Substitutions in a nanobody against bacterial ferredoxin

Target, bacterial ferredoxin: MPHVVTEKCIKCKYTECVESCPVSCFHEGQNMVVIDPDTCIDCGVCETTCPIGACVADSDPQAAAFADLNREYAAKWPSISSKKAPFDDADAWKDVPNKAKDHFSPEPGEGA

Starting nanobody (each chain is numbered sequentially): QVQLQESGGGLVQAGGSLRLSCAASAANFSGYFMGWYRQAPGKERAAAAAAYRDKPVIAADSVKGRFTISRDNAKNTVYLQMNSLKPEDTAVYYCAAFDVETKSPDYWGQGTQVTVSS

The predicted pose of the binder on its target:
């Protein structure tokens, strides 16, 4: 059961999860990261390390809504294996609702 | 097949220390991602610390600066040093092993109880 990045990551991108991932299963979009479900080992460390709870287990009620988004964009966006600074205003965005609907960007990030 | 056995749990006063050990029966132990997980009463099991190759990770923010994970590949053992213990650290602590290449199955110990009294 792979972990899933939810919409909470959008416009925040703390990337603590990226640094902790042993298999580098994360891929970077312009304003969030996603998990490649075929690479994930389901160790759950990212769930604990994310300061805003954006990474969730498959059993979490939120996971089903974002599983397809993670799979689609993991195939499109470049890999990311090093932590980056969060957006300057990440704290203002962490609790904004409906970010997938209103603020999701399909554009790739820089990766690396 | 990997078998994991935790030891070192027990009752300790707040501010005290414990060292947990997890002995693994594994042919290629150094290739495993090793983690310490804890489950407090009424809570889901969550990562506390993990180690893969030369990289330790302290997963729970509440234990940073207090917990240290290490591994001895020659002894097939991973350790969790827990200092400055607090009542909120009371939980069953589980050792887990994940094969990074095969991804399945993951292996779990039986758990060891840590109880921190105030």
């Amino acid at each position: 059961m792979p972990h899933v990045v939810t919409e909470k990551c959008i416009k925040c991108k703390y990337t603590e999860c990226v640094e902790s991932c042993p298999v580098s299963c994360f891929h970077e979009g312009q304003n969030m990261v996603v998990i490649d479900p075929d690479t994930c080992i389901d160790c759950g460390v990212c769930e604990t390390t994310c300061p805003i709870g954006a990474c969730v287990a498959d059993s979490d009620p939120q996971a089903a809504a974002f599983a397809d988004l993670n799979r689609e964009y993991a195939a499109k966006w470049p890999s990311i294996s090093s932590k980056k600074a969060p957006f300057d205003d990440a704290d203002a965005w962490k609790d904004v609702p409906n970010k997938a609907k209103d603020h999701f960007s399909p554009e790739p990030g820089e990766g690396a | 097949q990997v078998q994991l056995q935790e030891s070192g749990g027990g009752l300790v006063q707040a501010g005290g220390s414990l060292r947990l050990s997890c002995a693994a029966s594994a042919a290629n132990f150094s290739g495993y991602f090793m983690g310490w997980y804890r489950q407090a009463p009424g809570k889901e099991r969550a990562a506390a610390a993990a180690a893969y190759r030369d990289k330790p990770v302290i997963a729970a923010d509440s234990v940073k600066g207090r917990f240290t994970i290490s591994r001895d590949n020659a002894k097939n053992t991973v350790y969790l040093q827990m200092n400055s213990l607090k009542p909120e650290d009371t939980a069953v602590y589980y050792c887990a092993a994940f094969d990074v290449e095969t991804k399945s199955p993951d292996y779990w110990g039986q758990g060891t109880q840590v109880t921190v009294s105030s």

Every structure and binding verdict here is a prediction from computation, and none is a measurement.

Rank a nanobody carrying p.Val57Pro, p.Phe98Ile and p.Val100Lys against its parent, the best design so far: which binds more strongly?

Prediction: The parent, by far. Its Val57 rests on target Ser20, Phe98 on target Ile41 and Cys43, and Val100 on target Val23. The new design cannot be placed reliably, so no single substitution can be blamed.

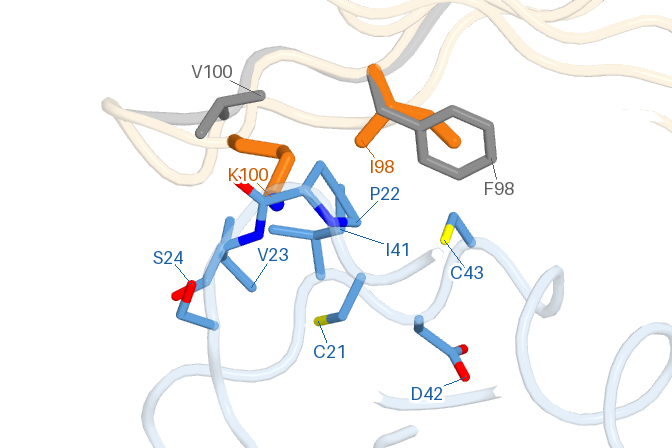
p.Val100Lys and p.Phe98Ile overlaid on the parent's pose near target Val23, Ile41 and Cys43, with old side chains gray, new ones orange and target residues blue. Here and below, any dashes link polar atoms that lie close in one sampled model; the discussion ignores those that don't recur across predictions.

Do p.Ala50Gln and p.Val100Phe leave the target bound more firmly than the parent does?

Prediction: No, much less firmly. Binder Ala50 only grazes target Val45, while Val100 meets target Val23. Both replacements are bulkier and may crowd the interface, though no dependable pose emerges to confirm this.

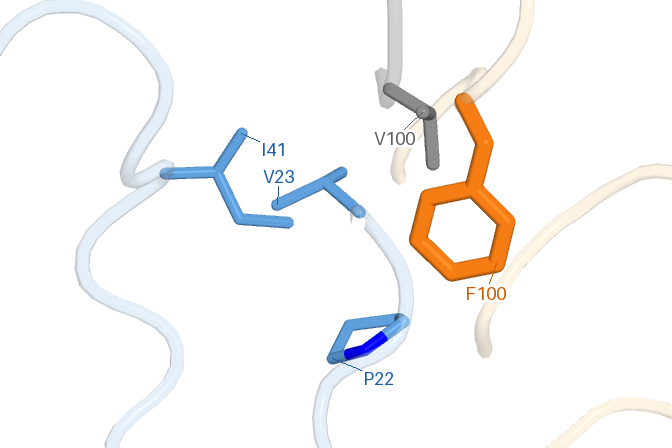
p.Val100Phe beside target Pro22, Val23 and Ile41.

Do p.Ala50Phe, p.Phe98Lys and p.His103 in place of Lys103 (p.Lys103His) reduce binding?

Prediction: Yes, sharply, and the pose becomes uncertain. The parent's Lys103 lies against target Thr39 and Ile41. A charge at binder position 98, facing nonpolar target Ile41 and Cys43, is a plausible cost, as is a ring replacing small Ala50.

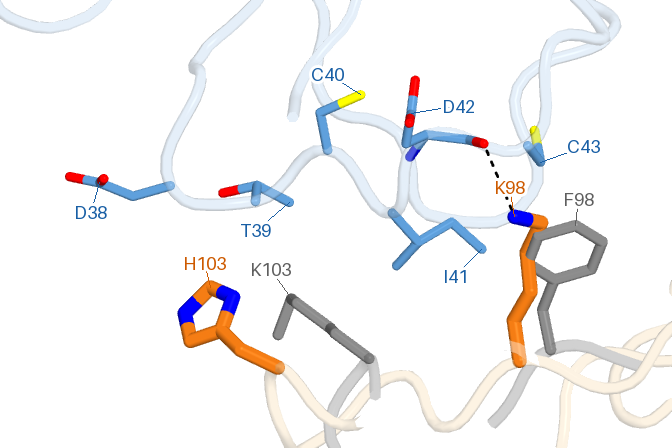
p.Phe98Lys and p.Lys103His near target Thr39, Ile41 and Cys43.

Which binds more strongly, the parent or a design with p.Tyr52Trp, p.Val100Tyr and p.Lys103Phe?

Prediction: The parent, by a wide margin. Its Tyr52 sits against target Pro22. Added aromatic bulk there and opposite target Val23 and Ile41 may not fit, but the model settles on no clear arrangement.

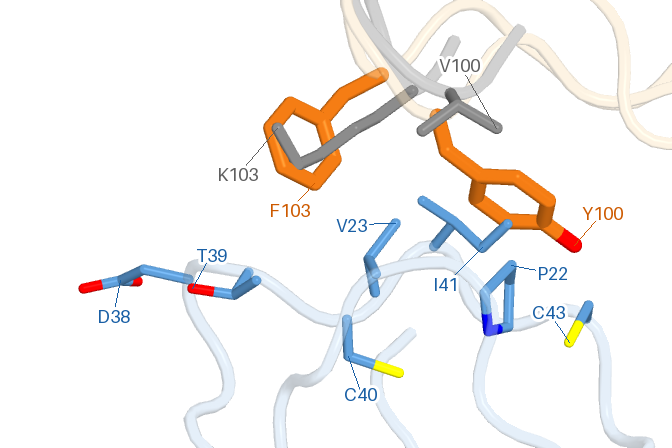
p.Lys103Phe and p.Val100Tyr overlaid on the parent's pose near target Val23, Thr39 and Ile41.

Does p.Phe98Met give a firmer hold on the target than the parent has?

Prediction: Yes, a firmer one. Methionine, in CDR3, keeps the contacts with target Ile41 and Cys43, and its flexible nonpolar chain may fit them better than a rigid ring. Binder Lys55 gains a hydrogen bond to the target Cys21 backbone, and Val100 reaches target Ile41 as Lys103 leaves it. This design becomes the parent.

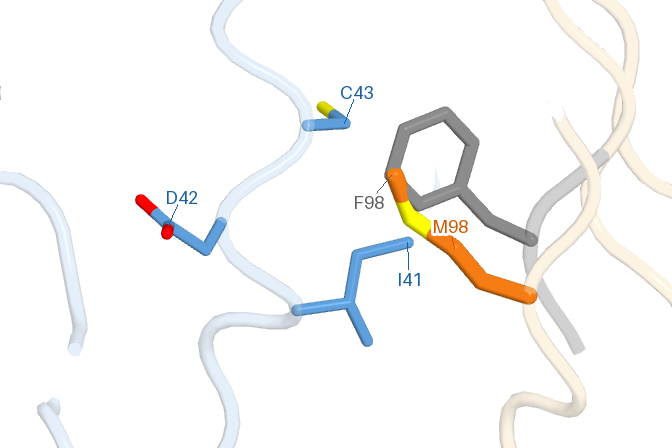
p.Phe98Met beside target Ile41, Asp42 and Cys43.

Do p.Phe33Trp and p.Tyr52Trp weaken binding?

Prediction: Yes, greatly. Binder Phe33, in CDR1, spans target Pro22, Ile41, Cys43 and Val45, whereas Trp33 misses Ile41. Trp52 still meets target Pro22 and binder Lys103 regains target Ile41, but Lys55 loses its bond to target Cys21. The larger rings probably unsettle the fit.

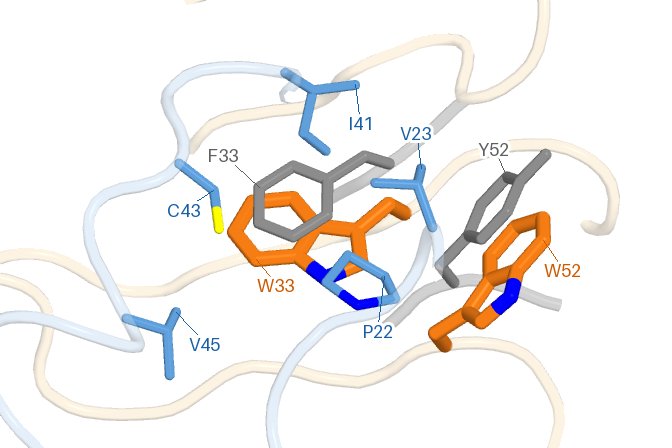
p.Phe33Trp and p.Tyr52Trp near target Pro22, Ile41, Cys43 and Val45.

Rank p.Tyr52Arg with p.Val57Thr against the parent: which is the stronger binder?

Prediction: The parent is far stronger. These CDR2 substitutions put a charge opposite target Pro22 and a hydroxyl opposite target Ser20. Losing nonpolar surface may matter, but the new complex is too uncertain to tell.

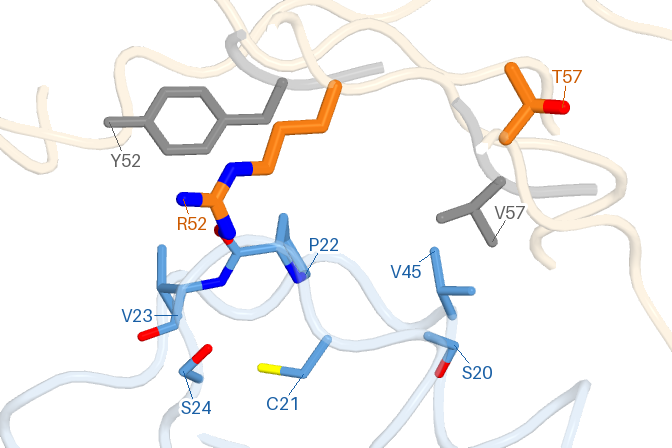
p.Tyr52Arg and p.Val57Thr near target Ser20 and Pro22.

Is the target held more firmly with p.Ala59Ser and p.Val100Thr?

Prediction: No, far less firmly. Ser59 gives up the contact Ala59 made with target Thr48, and Thr100 keeps target Val23 but loses Ile41. Binder Lys55 also loses its hydrogen bond to the target Glu19 backbone. Small nonpolar contacts seem poorly served by hydroxyl groups here.

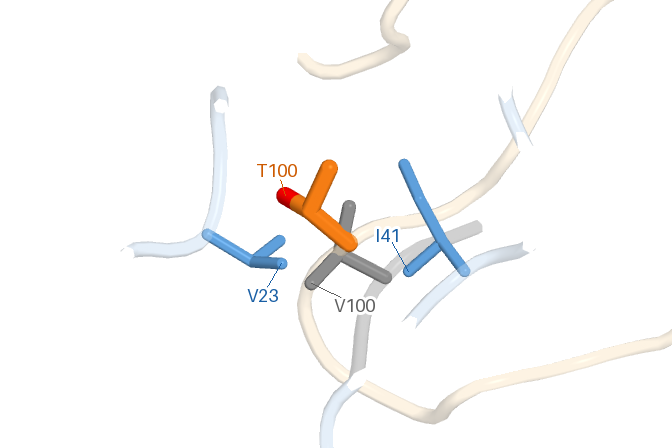
p.Val100Thr beside target Val23 and Ile41.

Do p.Tyr52Lys and p.Val57Ile reduce binding?

Prediction: Yes, heavily. Lys52 keeps target Pro22 and adds a hydrogen bond to the target Cys21 backbone, Ile57 stays on target Ser20, and binder Lys103 picks up target Ile41. However, binder Lys55 loses its bonds to target Glu19 and Cys21, and Phe33 loses target Ile41. The new bond apparently cannot repay those losses.

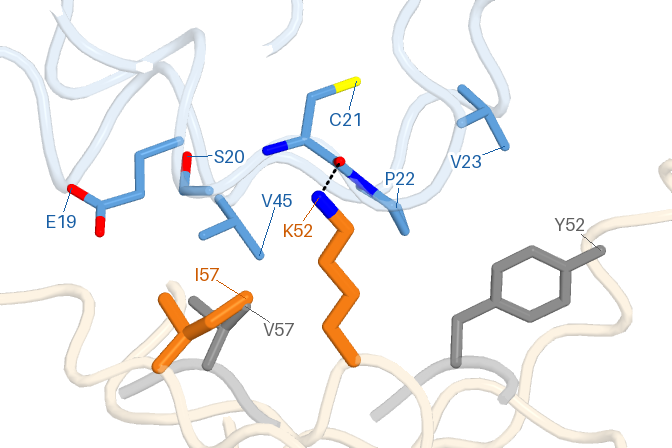
p.Tyr52Lys and p.Val57Ile near target Glu19, Ser20, Cys21 and Pro22.

Which binds more strongly, the parent or a design with p.Met98Ile and p.Lys103Arg?

Prediction: The new design appears stronger. Ile98 keeps target Ile41 and Cys43 covered. Where Lys103 bonded only to the target Asp38 backbone, Arg103 hydrogen-bonds to the backbone of target Pro37, Asp38 and Cys40 and lies along Asp38 and Ile41. Binder Val100 lets go of target Val23.

Arginine's broad guanidinium group suits a loop offering several carbonyl oxygens, although neither substitution is tried alone. Both carry forward.

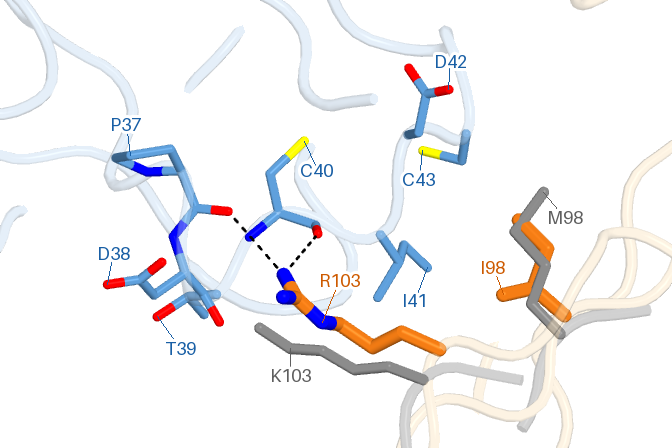
p.Lys103Arg and p.Met98Ile along the target loop from Pro37 to Cys43.

Does p.Ile98Tyr leave the target more firmly bound?

Prediction: No, much less firmly. Tyr98 touches target Ile41 but loses Cys43. Since phenylalanine, methionine and isoleucine can each reach both, the extra length and polarity of the hydroxyl-bearing ring are likely causes.

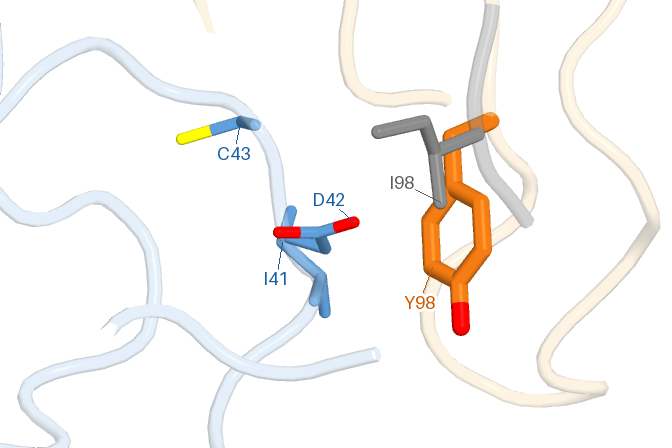
p.Ile98Tyr beside target Ile41, Asp42 and Cys43.

Do p.Val57Gln and p.Ala59Gln lower binding?

Prediction: Yes, steeply. Gln57 leaves target Ser20, and Gln59 trades target Thr48 for a faint brush with Thr49. Binder Ile58 takes up target Ser20, Lys55 moves its bond from target Glu19 to Pro22, and Phe33 loses target Val45. The longer polar side chains seem to shift CDR2 along the target's surface.

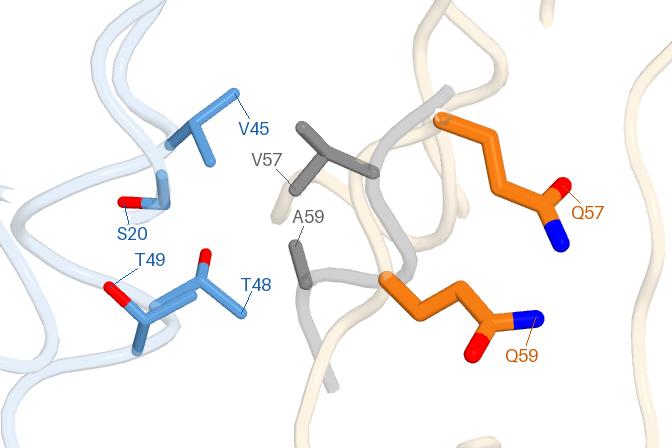
p.Ala59Gln and p.Val57Gln near target Ser20, Thr48 and Thr49.

Rank p.Tyr52Met with p.Ile98Asp against the parent: which binds better?

Prediction: The parent, by a long way, with no trustworthy pose for the new design. The ring against target Pro22 is gone, and a carboxylate replaces the side chain covering target Ile41 and Cys43. Burying that charge near target Asp42 would probably be costly.

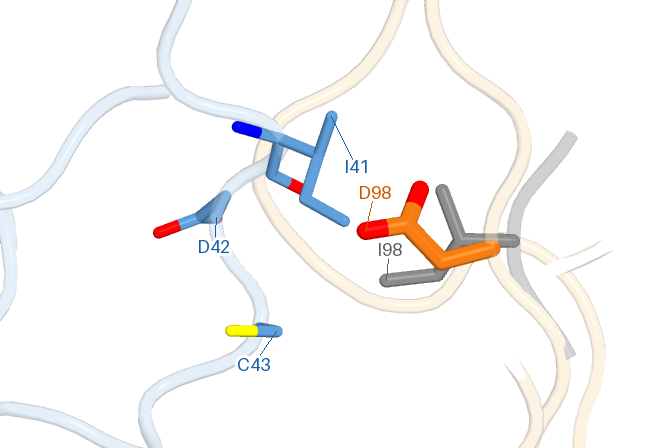
p.Ile98Asp overlaid on the parent's pose near target Ile41, Asp42 and Cys43.

Do p.Tyr52Ser, p.Ile98Ser and p.Arg103Tyr tighten the hold on the target?

Prediction: No, they loosen it greatly, and the binder's placement is unresolved. The serines offer little surface to target Pro22, Ile41 and Cys43, and tyrosine is unlikely to reproduce arginine's bonds to the target backbone.

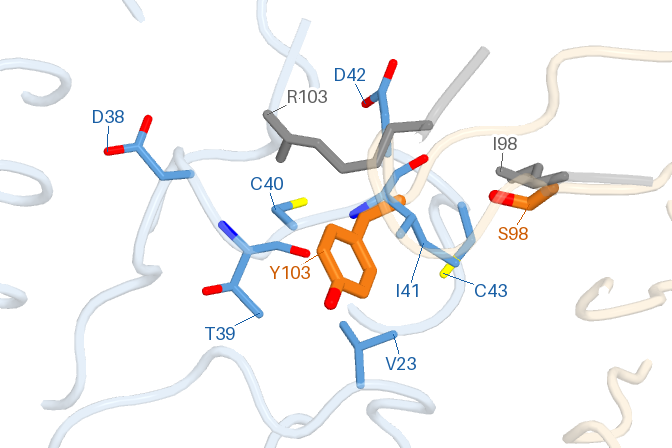
p.Arg103Tyr and p.Ile98Ser overlaid on the parent's pose near target Asp38, Cys40, Ile41 and Cys43.

Do p.Tyr52Leu, p.Lys55Asn and p.Val100Ser reduce binding?

Prediction: Yes, substantially. Leu52 still meets target Pro22, but Asn55 loses the bond to the target Glu19 backbone and Ser100 loses target Ile41. Asparagine may be too short to reach, and serine too small and polar to replace valine.

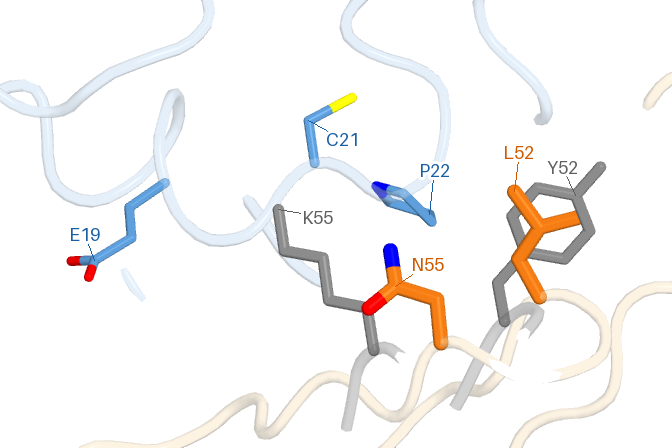
p.Tyr52Leu and p.Lys55Asn near target Glu19, Cys21 and Pro22.

Which binds more strongly, the parent or a design with p.Phe33Tyr, p.Asp54Gly and p.Asp106Ser?

Prediction: The new design appears stronger, though the contacts do not show why. Tyr33 meets target Pro22, Ile41, Cys43 and Val45, just as Phe33 did. Binder position 54 has no lasting contact in either form, and Ser106 drops a marginal one with target Asp42. Removing two negative charges may help against this acidic target, but no substitution is isolated. All three carry forward.

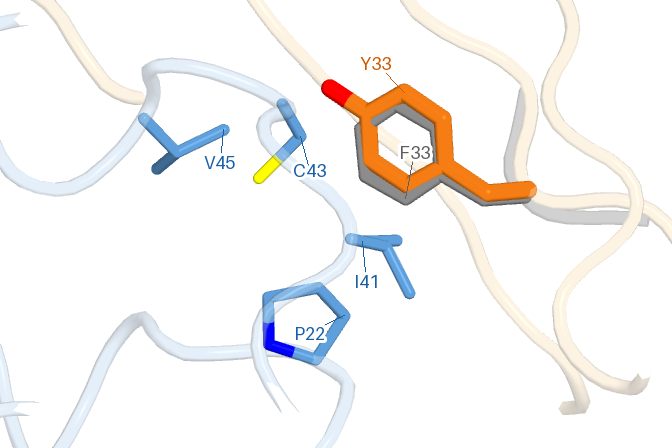
p.Phe33Tyr among target Pro22, Ile41, Cys43 and Val45.

Is the target bound more firmly with p.Ala50Ser and p.Tyr52Thr?

Prediction: No, less firmly. Ser50 skims target Val45 as alanine did, and Thr52 still touches target Pro22, but binder Val100 loses target Ile41. Threonine may cover the proline less well than an aromatic ring. The parent stays.

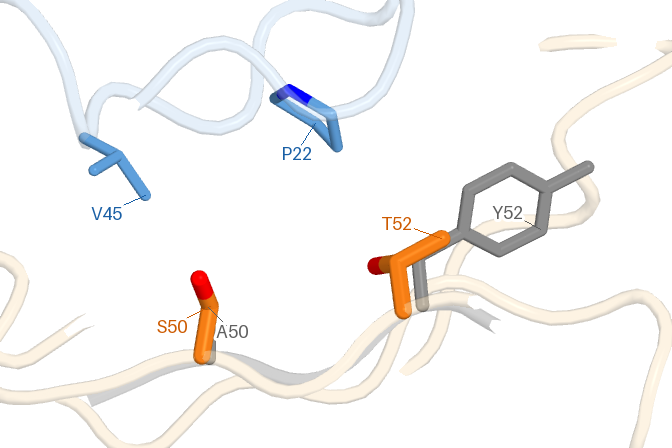
p.Tyr52Thr and p.Ala50Ser near target Pro22 and Val45.

The best design carries p.Phe33Tyr, p.Asp54Gly, p.Phe98Ile, p.Lys103Arg and p.Asp106Ser. Its modelled interface is confident, and it is predicted to bind far more strongly than the starting nanobody.

Its sequence: QVQLQESGGGLVQAGGSLRLSCAASAANFSGYYMGWYRQAPGKERAAAAAAYRGKPVIAADSVKGRFTISRDNAKNTVYLQMNSLKPEDTAVYYCAAIDVETRSPSYWGQGTQVTVSS

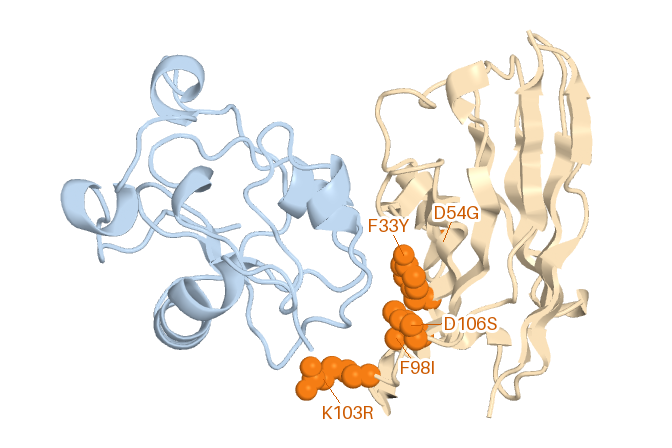
The final complex, with the target pale blue, the binder pale orange and side chains that differ from the start as orange spheres.

The predictions favor a binder that covers the target's nonpolar patch at Pro22, Ile41, Cys43 and Val45. On the binder, that means tyrosine or phenylalanine at 33, isoleucine or methionine at 98, valine at 100 and tyrosine at 52. Every design that replaces Tyr52 fares worse, though always with other substitutions present.

Around that patch, they favor hydrogen bonds to the target's backbone: binder Arg103 to Pro37, Asp38 and Cys40, Lys55 to Glu19, and the unchanged framework residues Tyr37 and Ala47 to Cys43 and Thr48. Compact nonpolar Val57 and Ala59 on the binder suit target Ser20 and Thr48, and fewer acidic residues nearby may help.

The clearest thing to avoid is tyrosine at binder position 98. On the weaker evidence of combined substitutions, the predictions also disfavor charge at 98, tryptophan at 33, bulk at 50, and polar side chains at 57, 59 and 100.